A binder for this helical site must cover exposed leucine, valine and methionine side chains while accommodating the histidine and charged residues among them. Burying the hydrocarbon is generally favorable, but any polar group that loses its water needs a new partner. The site belongs to the small subunit of exodeoxyribonuclease 7 from Betaproteobacteria, and the binder is a nanobody. All structures and binding effects described here are computed predictions, not measurements.

Target sequence: MAKPGSETTFERALAELEKLVAQMEGGKLSLEQALEAHKRGLELARFCQERLDAAQRQVKVLEGEVLKKLALEPEPGDGA

Starting nanobody: EVQLVESGGGLVQAGGSLRLSCVASGISLDNSSLAWYRQPPGNERDWVATIIYRIKLYADSVKGRFTVSRDNAKNTLYLQMNSLEPEDTATYYCWDVNNEIWGQGTLVTVSS

In silico complex, binder last:
């Protein structure tokens, strides 16, 4: 079994999360369905957040290298 | 040993506001998903609002009127309810996804 690329897996997880959110917000889910949706939503949100955090760290590393080549100082900043 | 205790309910006139609190003990809210549900008289519990990490979700019926928030230092979930309508009358419960635990509820009555 091949492991697909992380971008493809992230896009599938995000799409599932968006669909789940739409169902929760607009649909008339039963109580049991809403509780299950929360469990799945938390799993998906955690997965997506971890992937975004990893990608953000890579961008900051590359940003530092690009700014040195352009003779620009990196901005001192912190994200949330 | 996980406990959720809701408070802040009461009687309010239509158009009014209330803020509900749900104090958690035995868990840390930093990495949890908490939700507000409500049970109108004679009906099943309906989902109202959820906070997952920094994502806030609302049922369409309360969107624009209710705001969920969290104070991790106090292990407390809040529900700010504005522009209340008689249809918002219900017992409001908070629910923790990870432990599948409910609070005892707090009654909100909105009079016309």
């Amino acid at each position: 079994m091949a492991k697909p690329g992380s971008e493809t897996t992230f896009e599938r997880a995000l799409a599932e999360l968006e669909k789940l959110v739409a169902q929760m917000e607009g649909g008339k889910l039963s109580l049991e369905q809403a509780l299950e949706a929360h469990k799945r939503g938390l799993e998906l949100a955690r997965f997506c957040q971890e992937r975004l955090d990893a990608a953000q760290r890579q961008v900051k590393v590359l940003e530092g290298e690009v700014l040195k080549k352009l003779a620009l100082e990196p901005e001192p900043g912190d994200g949330a | 040993e996980v406990q959720l205790v809701e408070s802040g309910g009461g009687l309010v006139q239509a158009g009014g506001s209330l803020r509900l609190s749900c104090v958690a003990s035995g868990i840390s809210l930093d990495n949890s998903s908490l939700a507000w549900y409500r049970q109108p008289p004679g009906n099943e519990r309906d989902w109202v609002a959820t906070i997952i990490y920094r994502i806030k979700l609302y049922a369409d019926s309360v969107k624009g009127r209710f705001t969920v928030s969290r104070d991790n230092a106090k292990n407390t979930l809040y529900l700010q309810m504005n522009s209340l309508e008689p249809e918002d009358t219900a017992t409001y419960y908070c629910w923790d996804v990870n432990n599948e635990i409910w609070g005892q509820g707090t009654l909100v009555t909105v009079s016309s």

Numbering runs sequentially along each chain and follows no antibody scheme. At the start, the nanobody's framework residues Tyr37 and Trp47 join Thr50 of CDR2 in hydrogen bonding to target His38. Elsewhere, CDR2 reaches target Val21, Leu42, Ala45 and Arg46. CDR3 lies across target Leu35, His38, Lys39 and Leu42, with its Glu100 forming a salt bridge to the lysine.

In the first trial, the I52L/L57F variant is predicted to engage the target more strongly than the starting design does. Both replacements lie in CDR2. Ile52 rests against target Leu42, whereas leucine also reaches Gly41 and Ala45. Leu57 meets target Val21, and the broader phenylalanine adds Met24 and Glu25. Wider coverage plausibly explains the gain, although neither replacement is tested alone. The variant becomes the current lead.

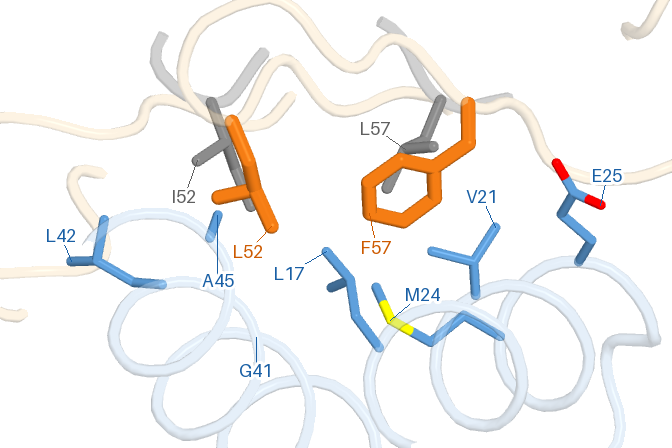
I52L/L57F is shown with old side chains in gray, new ones in orange, and target residues, including Val21, Met24 and Leu42, in blue. Throughout, dashed lines are the polar contacts of just the one model drawn; the discussion ignores those that don't recur across predictions.

The next trial evaluates Y58D/A59L, and the result is modelled as about as tight a binder as the current lead. In CDR2, Tyr58 and Ala59 only graze target Glu25. Aspartate brings a like charge near that glutamate, while leucine brushes target Met24, Glu25 and Gly27. These contacts may be too marginal to matter, and the lead stands.

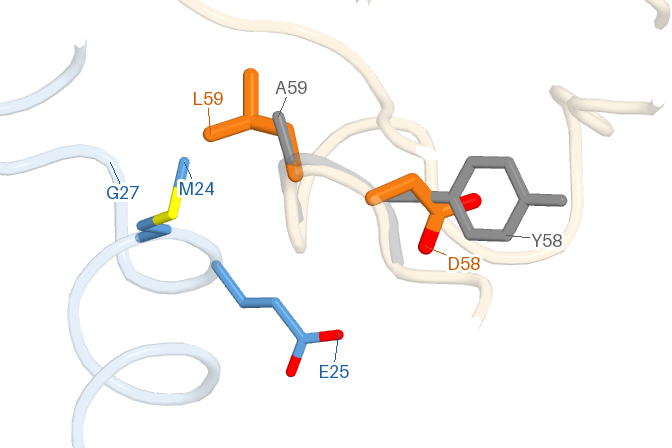
Y58D/A59L is shown beside target Met24, Glu25 and Gly27.

With R54M/N98Q in place, the nanobody is expected to outbind the current lead. In CDR2, Met54 gives up the arginine's hydrogen bond to target Gln49. In CDR3, Gln98 keeps the asparagine's contact with target Leu42 and, being one methylene longer, can hydrogen bond to Arg46. Binder Tyr53 also gains contact with target Leu42. The new bond may help, as may removing a positive charge near a basic stretch of the target. Both replacements are carried forward.

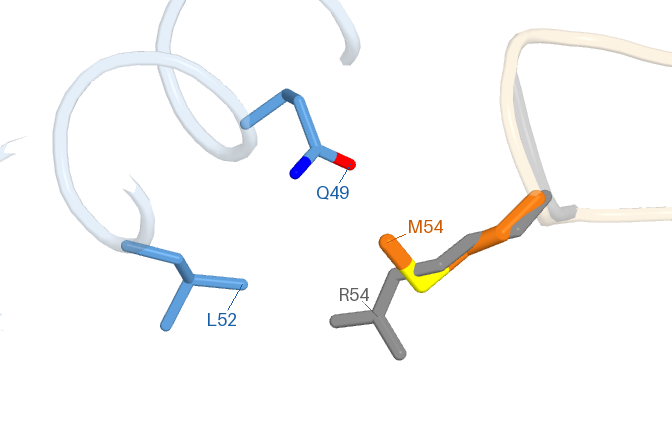
R54M is shown with the target's Gln49 and Leu52.

The Q98N/E100G variant is computed to engage the target far less strongly than the current lead. Asn98 loses the bond to target Arg46 and scarcely reaches Leu42, while Gly100 has no side chain to pack or pair with target Lys39. Binder Tyr37 also loses its hold on target Leu35 and His38. Removing two CDR3 attachments at once probably loosens the surrounding interface, and the variant is dropped.

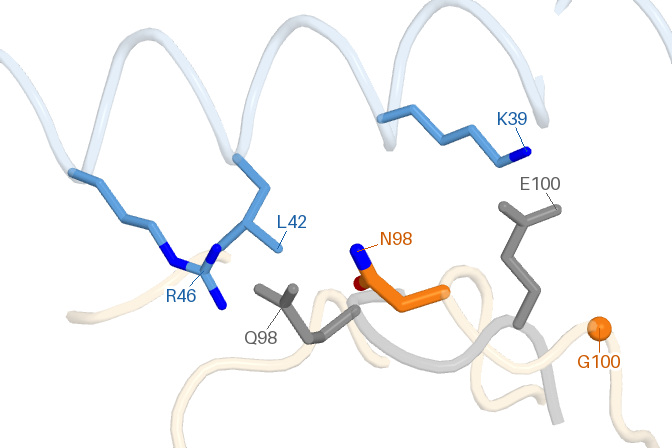
Q98N/E100G is shown with target Lys39, Leu42 and Arg46.

Next comes Y58W/E100P, which gives a far looser predicted binder than the current lead. Trp58 loses even the tyrosine's light touch on target Glu25. Pro100 abandons target Lys39, and nearby binder Gln98 loses its bond to target Arg46. Proline both removes the charge and restricts the backbone, so a disturbed CDR3 is a reasonable suspect. Neither replacement is kept.

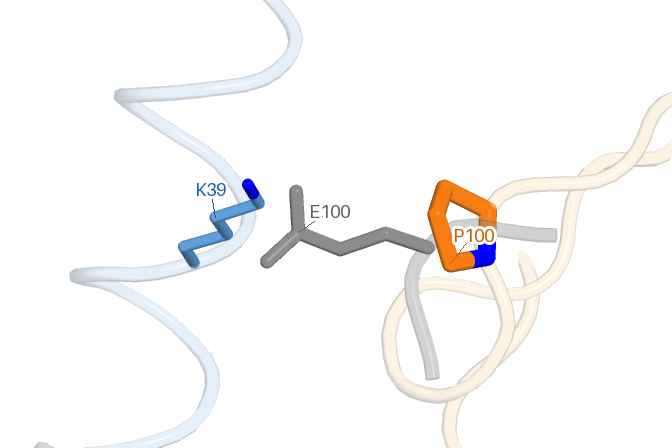
E100P is shown beside target Lys39.

With I55S/Q98I in place, the nanobody is predicted to fall far short of the current lead. In the lead, Ile55 of CDR2 lies against target Leu17, and Gln98 meets target Leu42 and Arg46. The variant cannot be placed reliably on the target, so its contacts are unknown. On chemical grounds, serine offers little to a leucine, and isoleucine cannot reproduce an amide's hydrogen bond. The lead is unchanged.

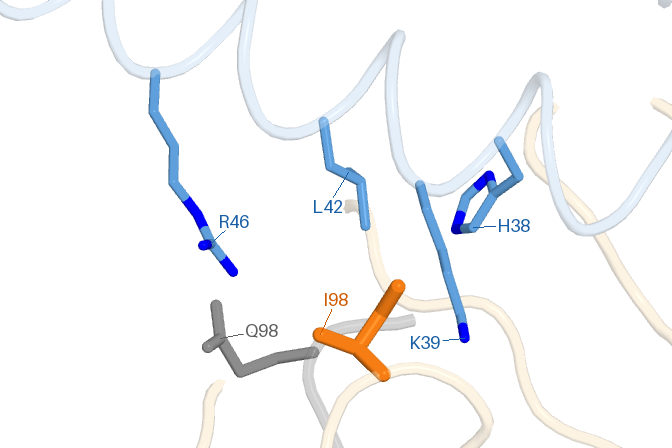
Q98I is shown with target His38, Lys39, Leu42 and Arg46.

The Y53E/I55V/F57L variant is modelled as engaging the target much less strongly than the current lead. Tyr53 lies along target Leu42, Ala45, Arg46 and Gln49 and hydrogen bonds to the arginine, but Glu53 finds no lasting contact. The shorter Val55 leaves target Leu17, and Leu57 keeps target Val21 but loses Met24. Thinner packing throughout CDR2 is the likely cost, and all three are discarded.

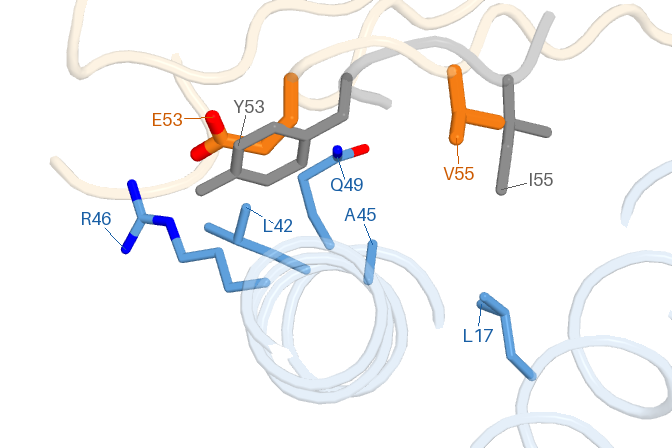
Y53E/I55V is shown with target Leu17, Leu42, Ala45, Arg46 and Gln49.

The following trial evaluates F57H/W95P, predicted to be a far looser binder than the current lead. In the lead, Phe57 covers target Val21 and Met24, and Trp95 of CDR3 covers target Leu35 and His38. No dependable arrangement emerges for the variant, so the explanation is conjecture: histidine is more polar than phenylalanine, and proline removes a large ring and may distort the base of CDR3. The pair is rejected.

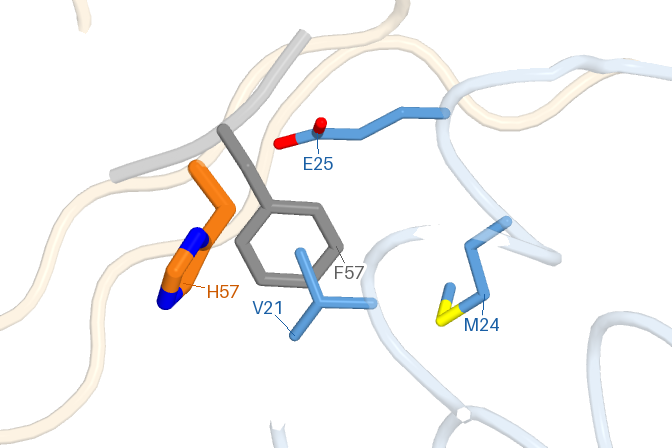
F57H is shown with target Val21, Met24 and Glu25.

With Y53E/K56R/Q98D in place, the nanobody is expected to underperform the current lead. Glu53 and Asp98 both form salt bridges to target Arg46 in place of hydrogen bonds, but both positions lose target Leu42, and position 53 also loses Gln49. Position 56 in CDR2 has no stable contact before or after. Charge pairing apparently fails to repay the lost packing and the cost of desolvating two carboxylates, and the lead stands.

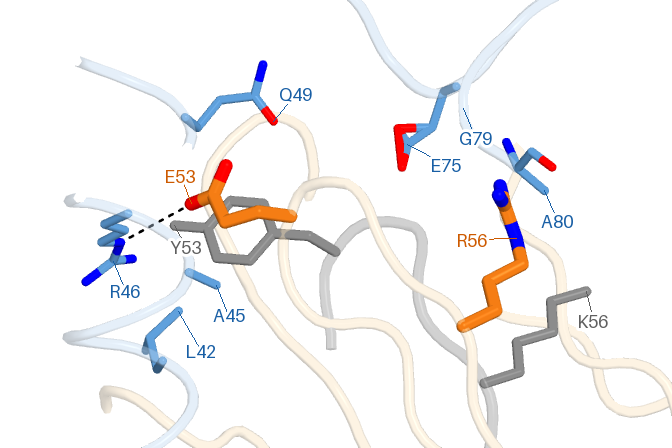
Y53E/K56R is shown with target residues including Leu42, Ala45, Arg46 and Gln49.

The Y53E/I55L variant is computed to engage the target less strongly than the current lead. Glu53 still lies against target Ala45 and Arg46, but lacks the tyrosine's hydrogen bond and its reach to Leu42 and Gln49. Leu55 loses the isoleucine's contact with target Leu17, which suggests that shape matters there. This variant is also dropped. Glutamate at position 53 repeatedly accompanies a decline, though never as the sole replacement.

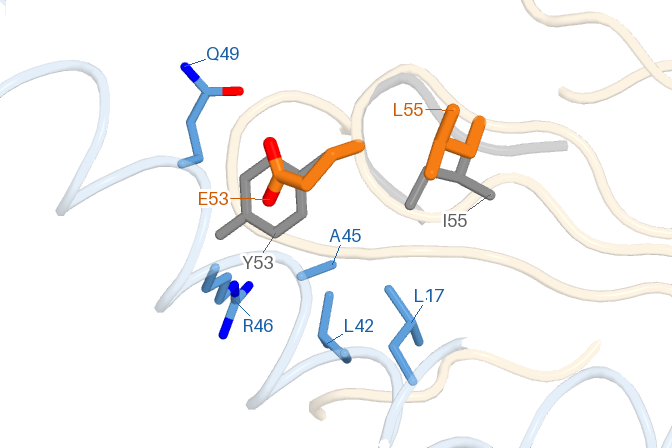
Y53E/I55L is shown with target Leu17, Leu42, Ala45, Arg46 and Gln49.

Evaluating L52I/Y53I gives a far looser modelled binder than the current lead. Ile52 retains target Gly41 and Leu42 but loses Ala45, while Ile53 keeps much of the tyrosine's packing without target Gln49 or the bond to Arg46. In the binder framework, Tyr37 leaves target Leu35, Arg45 leaves target Leu31, and Trp47 loses its hydrogen bond to target His38. Adjacent beta-branched residues may shift how the nanobody sits. Neither is retained.

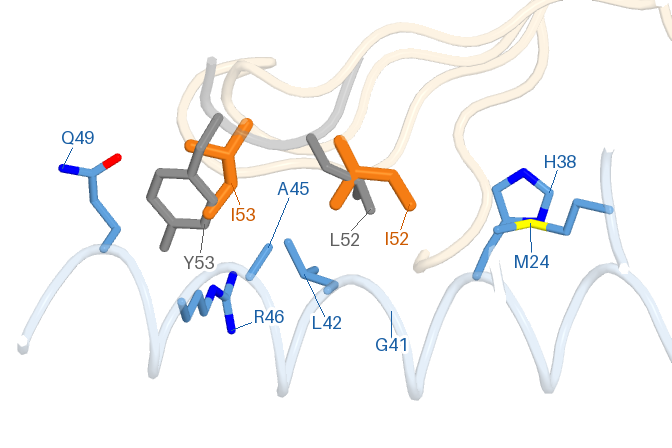
L52I/Y53I is shown with target residues including His38, Gly41, Leu42, Ala45 and Arg46.

With S32P/T50S/Y53V in place, the nanobody is predicted to outbind the current lead. Position 32 in CDR1 makes no lasting contact in either form. Ser50 preserves the threonine's hydrogen bond to target His38 without its packing. Val53 keeps target Ala45, Arg46 and Gln49 but loses Leu42 and the bond to the arginine. These diminished contacts do not explain the gain, although proline might stiffen CDR1 in a useful shape. All three replacements enter the lead.

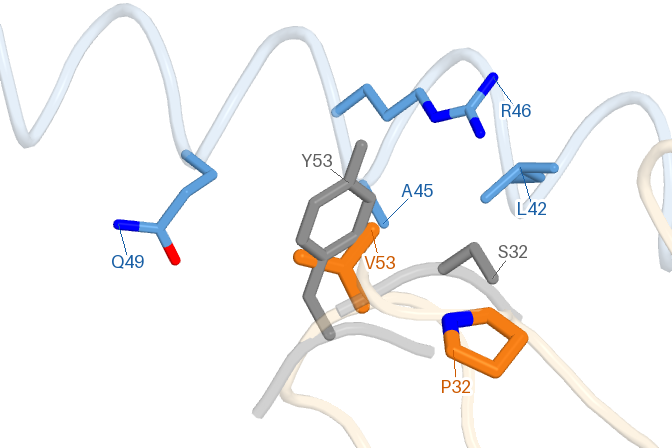
S32P/Y53V is shown with target Leu42, Ala45, Arg46 and Gln49.

The D30K/E100Q variant is expected to engage the target about as strongly as the current lead. Position 30 in CDR1 has no stable target contact with either charge. Gln100 loses the salt bridge to target Lys39 but still lies against it. Unless Lys30 compensates from a distance, the charge at position 100 seems dispensable here, so glycine and proline may have suffered more from lost packing or backbone effects. The lead keeps Asp30 and Glu100.

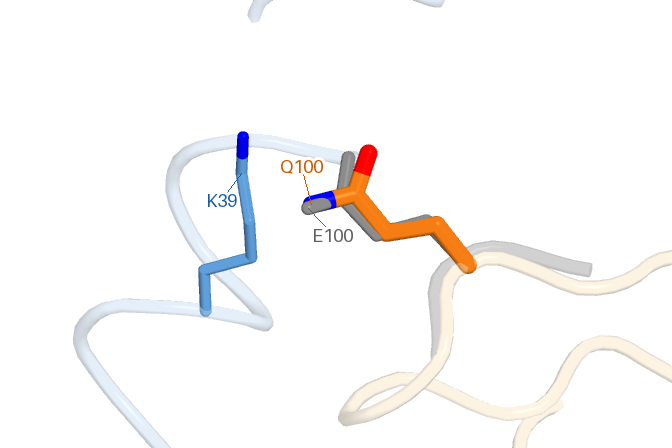
E100Q is shown beside target Lys39.

The next trial evaluates S28T/W95Y, computed to be about as tight a binder as the current lead. Neither residue at position 28 in CDR1 holds onto the target. Tyr95 keeps the tryptophan's contact with target Leu35 but loses His38, and binder Val97 slips off target Lys39. A smaller aromatic ring seems adequate, but the lead stays as it is.

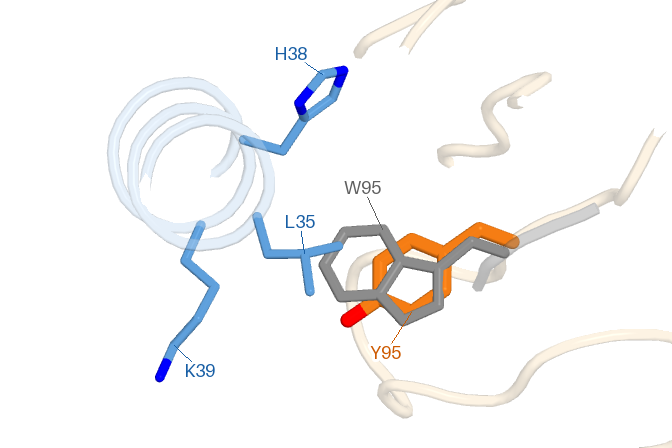
W95Y is shown with target Leu35, His38 and Lys39.

With F57R/E100D in place, the nanobody is predicted to underperform the current lead by a wide margin. The modelled complex is too uncertain to show what becomes of the Phe57 contacts with target Val21, Met24 and Glu25, or of the Glu100 bridge to target Lys39. Arginine would bring charge to a largely nonpolar patch, and aspartate would shorten the reach toward the lysine. Both are discarded.

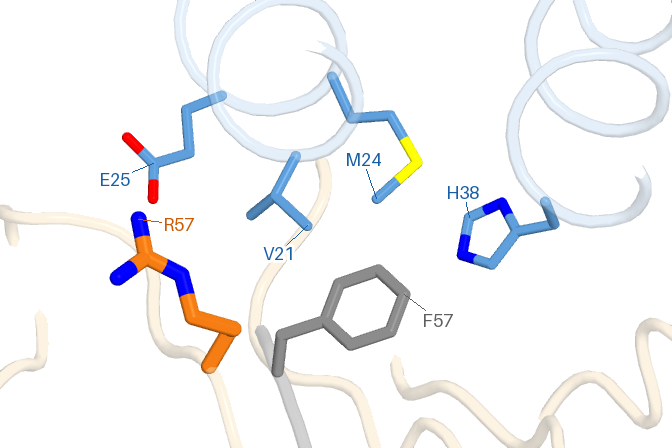
F57R is shown with target Val21, Met24, Glu25 and His38.

The S50E/F57L variant is modelled as engaging the target less strongly than the current lead. Glu50 presses against target His38 without the serine's hydrogen bond, and binder Tyr37 and Trp47 lose their bonds to that histidine too. Leu57 keeps only target Val21, giving up Met24 and Glu25. Crowding around the histidine and reduced coverage could each contribute, and the lead is retained.

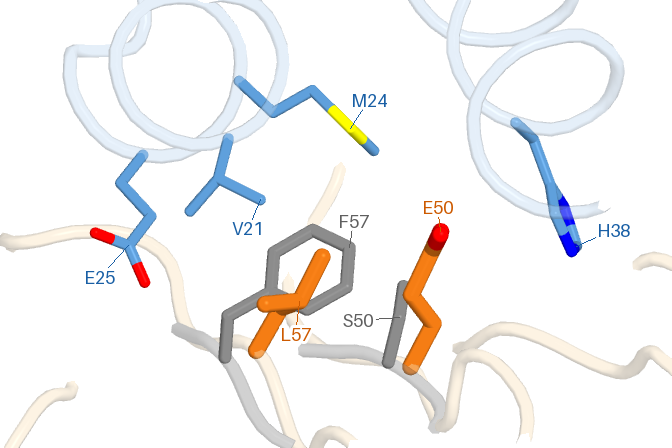
S50E/F57L is shown with target Val21, Met24, Glu25 and His38.

Evaluating L52I/E100Q yields a far looser predicted binder than the current lead. Binder Leu52 now touches only target Gly41, and isoleucine adds His38 and Leu42. However, Gln100 moves from target Lys39 to Leu35, binder Tyr37 loses target Leu35 and its bond to His38, and binder Arg45 leaves target Leu31. Because E100Q is tolerated alongside D30K, suspicion falls on Ile52, whose branching may displace the framework despite its added contacts. The variant is dropped.

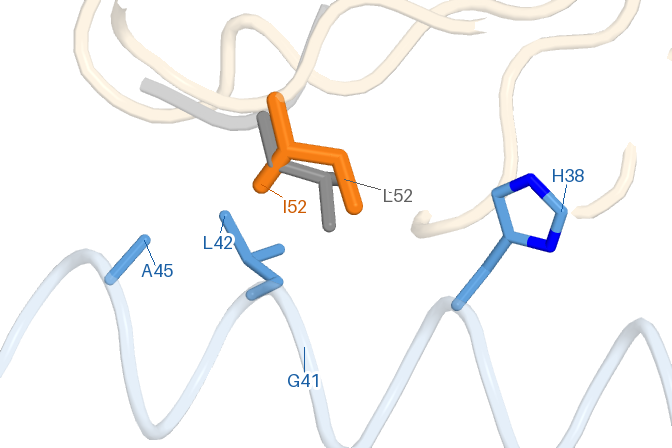
L52I is shown with target His38, Gly41, Leu42 and Ala45.

The best design overall carries S32P/T50S/I52L/Y53V/R54M/L57F/N98Q. It is predicted to bind far better than the starting nanobody, and its interface is modelled with moderate confidence.

Final nanobody: EVQLVESGGGLVQAGGSLRLSCVASGISLDNPSLAWYRQPPGNERDWVASILVMIKFYADSVKGRFTVSRDNAKNTLYLQMNSLEPEDTATYYCWDVQNEIWGQGTLVTVSS

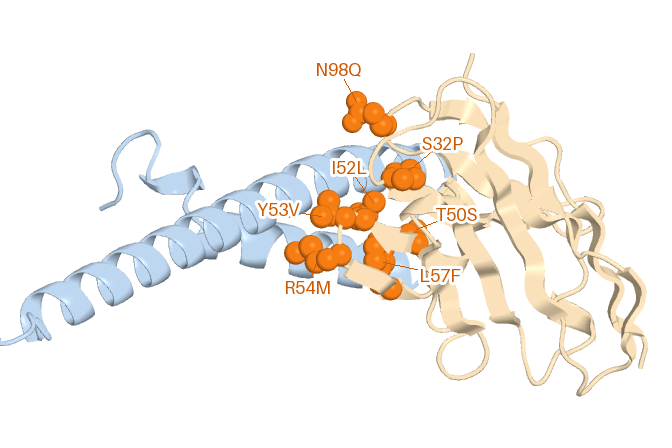
The final complex shows the target in pale blue and the binder in pale orange, with side chains that differ from the start as orange spheres.

For this target, the predictions favor hydrogen bonds to His38 surrounded by nonpolar packing. Binder Tyr37, Trp47 and a small hydroxyl residue at position 50 supply those bonds. In CDR2, the favored designs place phenylalanine at 57 over target Val21 and Met24, isoleucine at 55 against target Leu17, and leucine at 52 beside target Gly41. Valine or tyrosine at 53 covers target Ala45 and Arg46. In CDR3, they place an aromatic ring at 95 on target Leu35, glutamine at 98 toward target Arg46, and glutamate, or possibly glutamine, at 100 along target Lys39. Binder Ser33, Arg45, Asp60, Lys63, Val97 and Trp102 also contact the target but, like Tyr37 and Trp47, are never varied.

The predictions disfavor variants with isoleucine at binder position 52, glutamate at 50 or 53, smaller or more polar residues at 57, proline at 95, or glycine, proline or aspartate at 100. Because replacements always come in groups, each preference remains an inference. Added contacts and salt bridges do not by themselves improve predicted binding, so each should be weighed against what the rest of the interface gives up.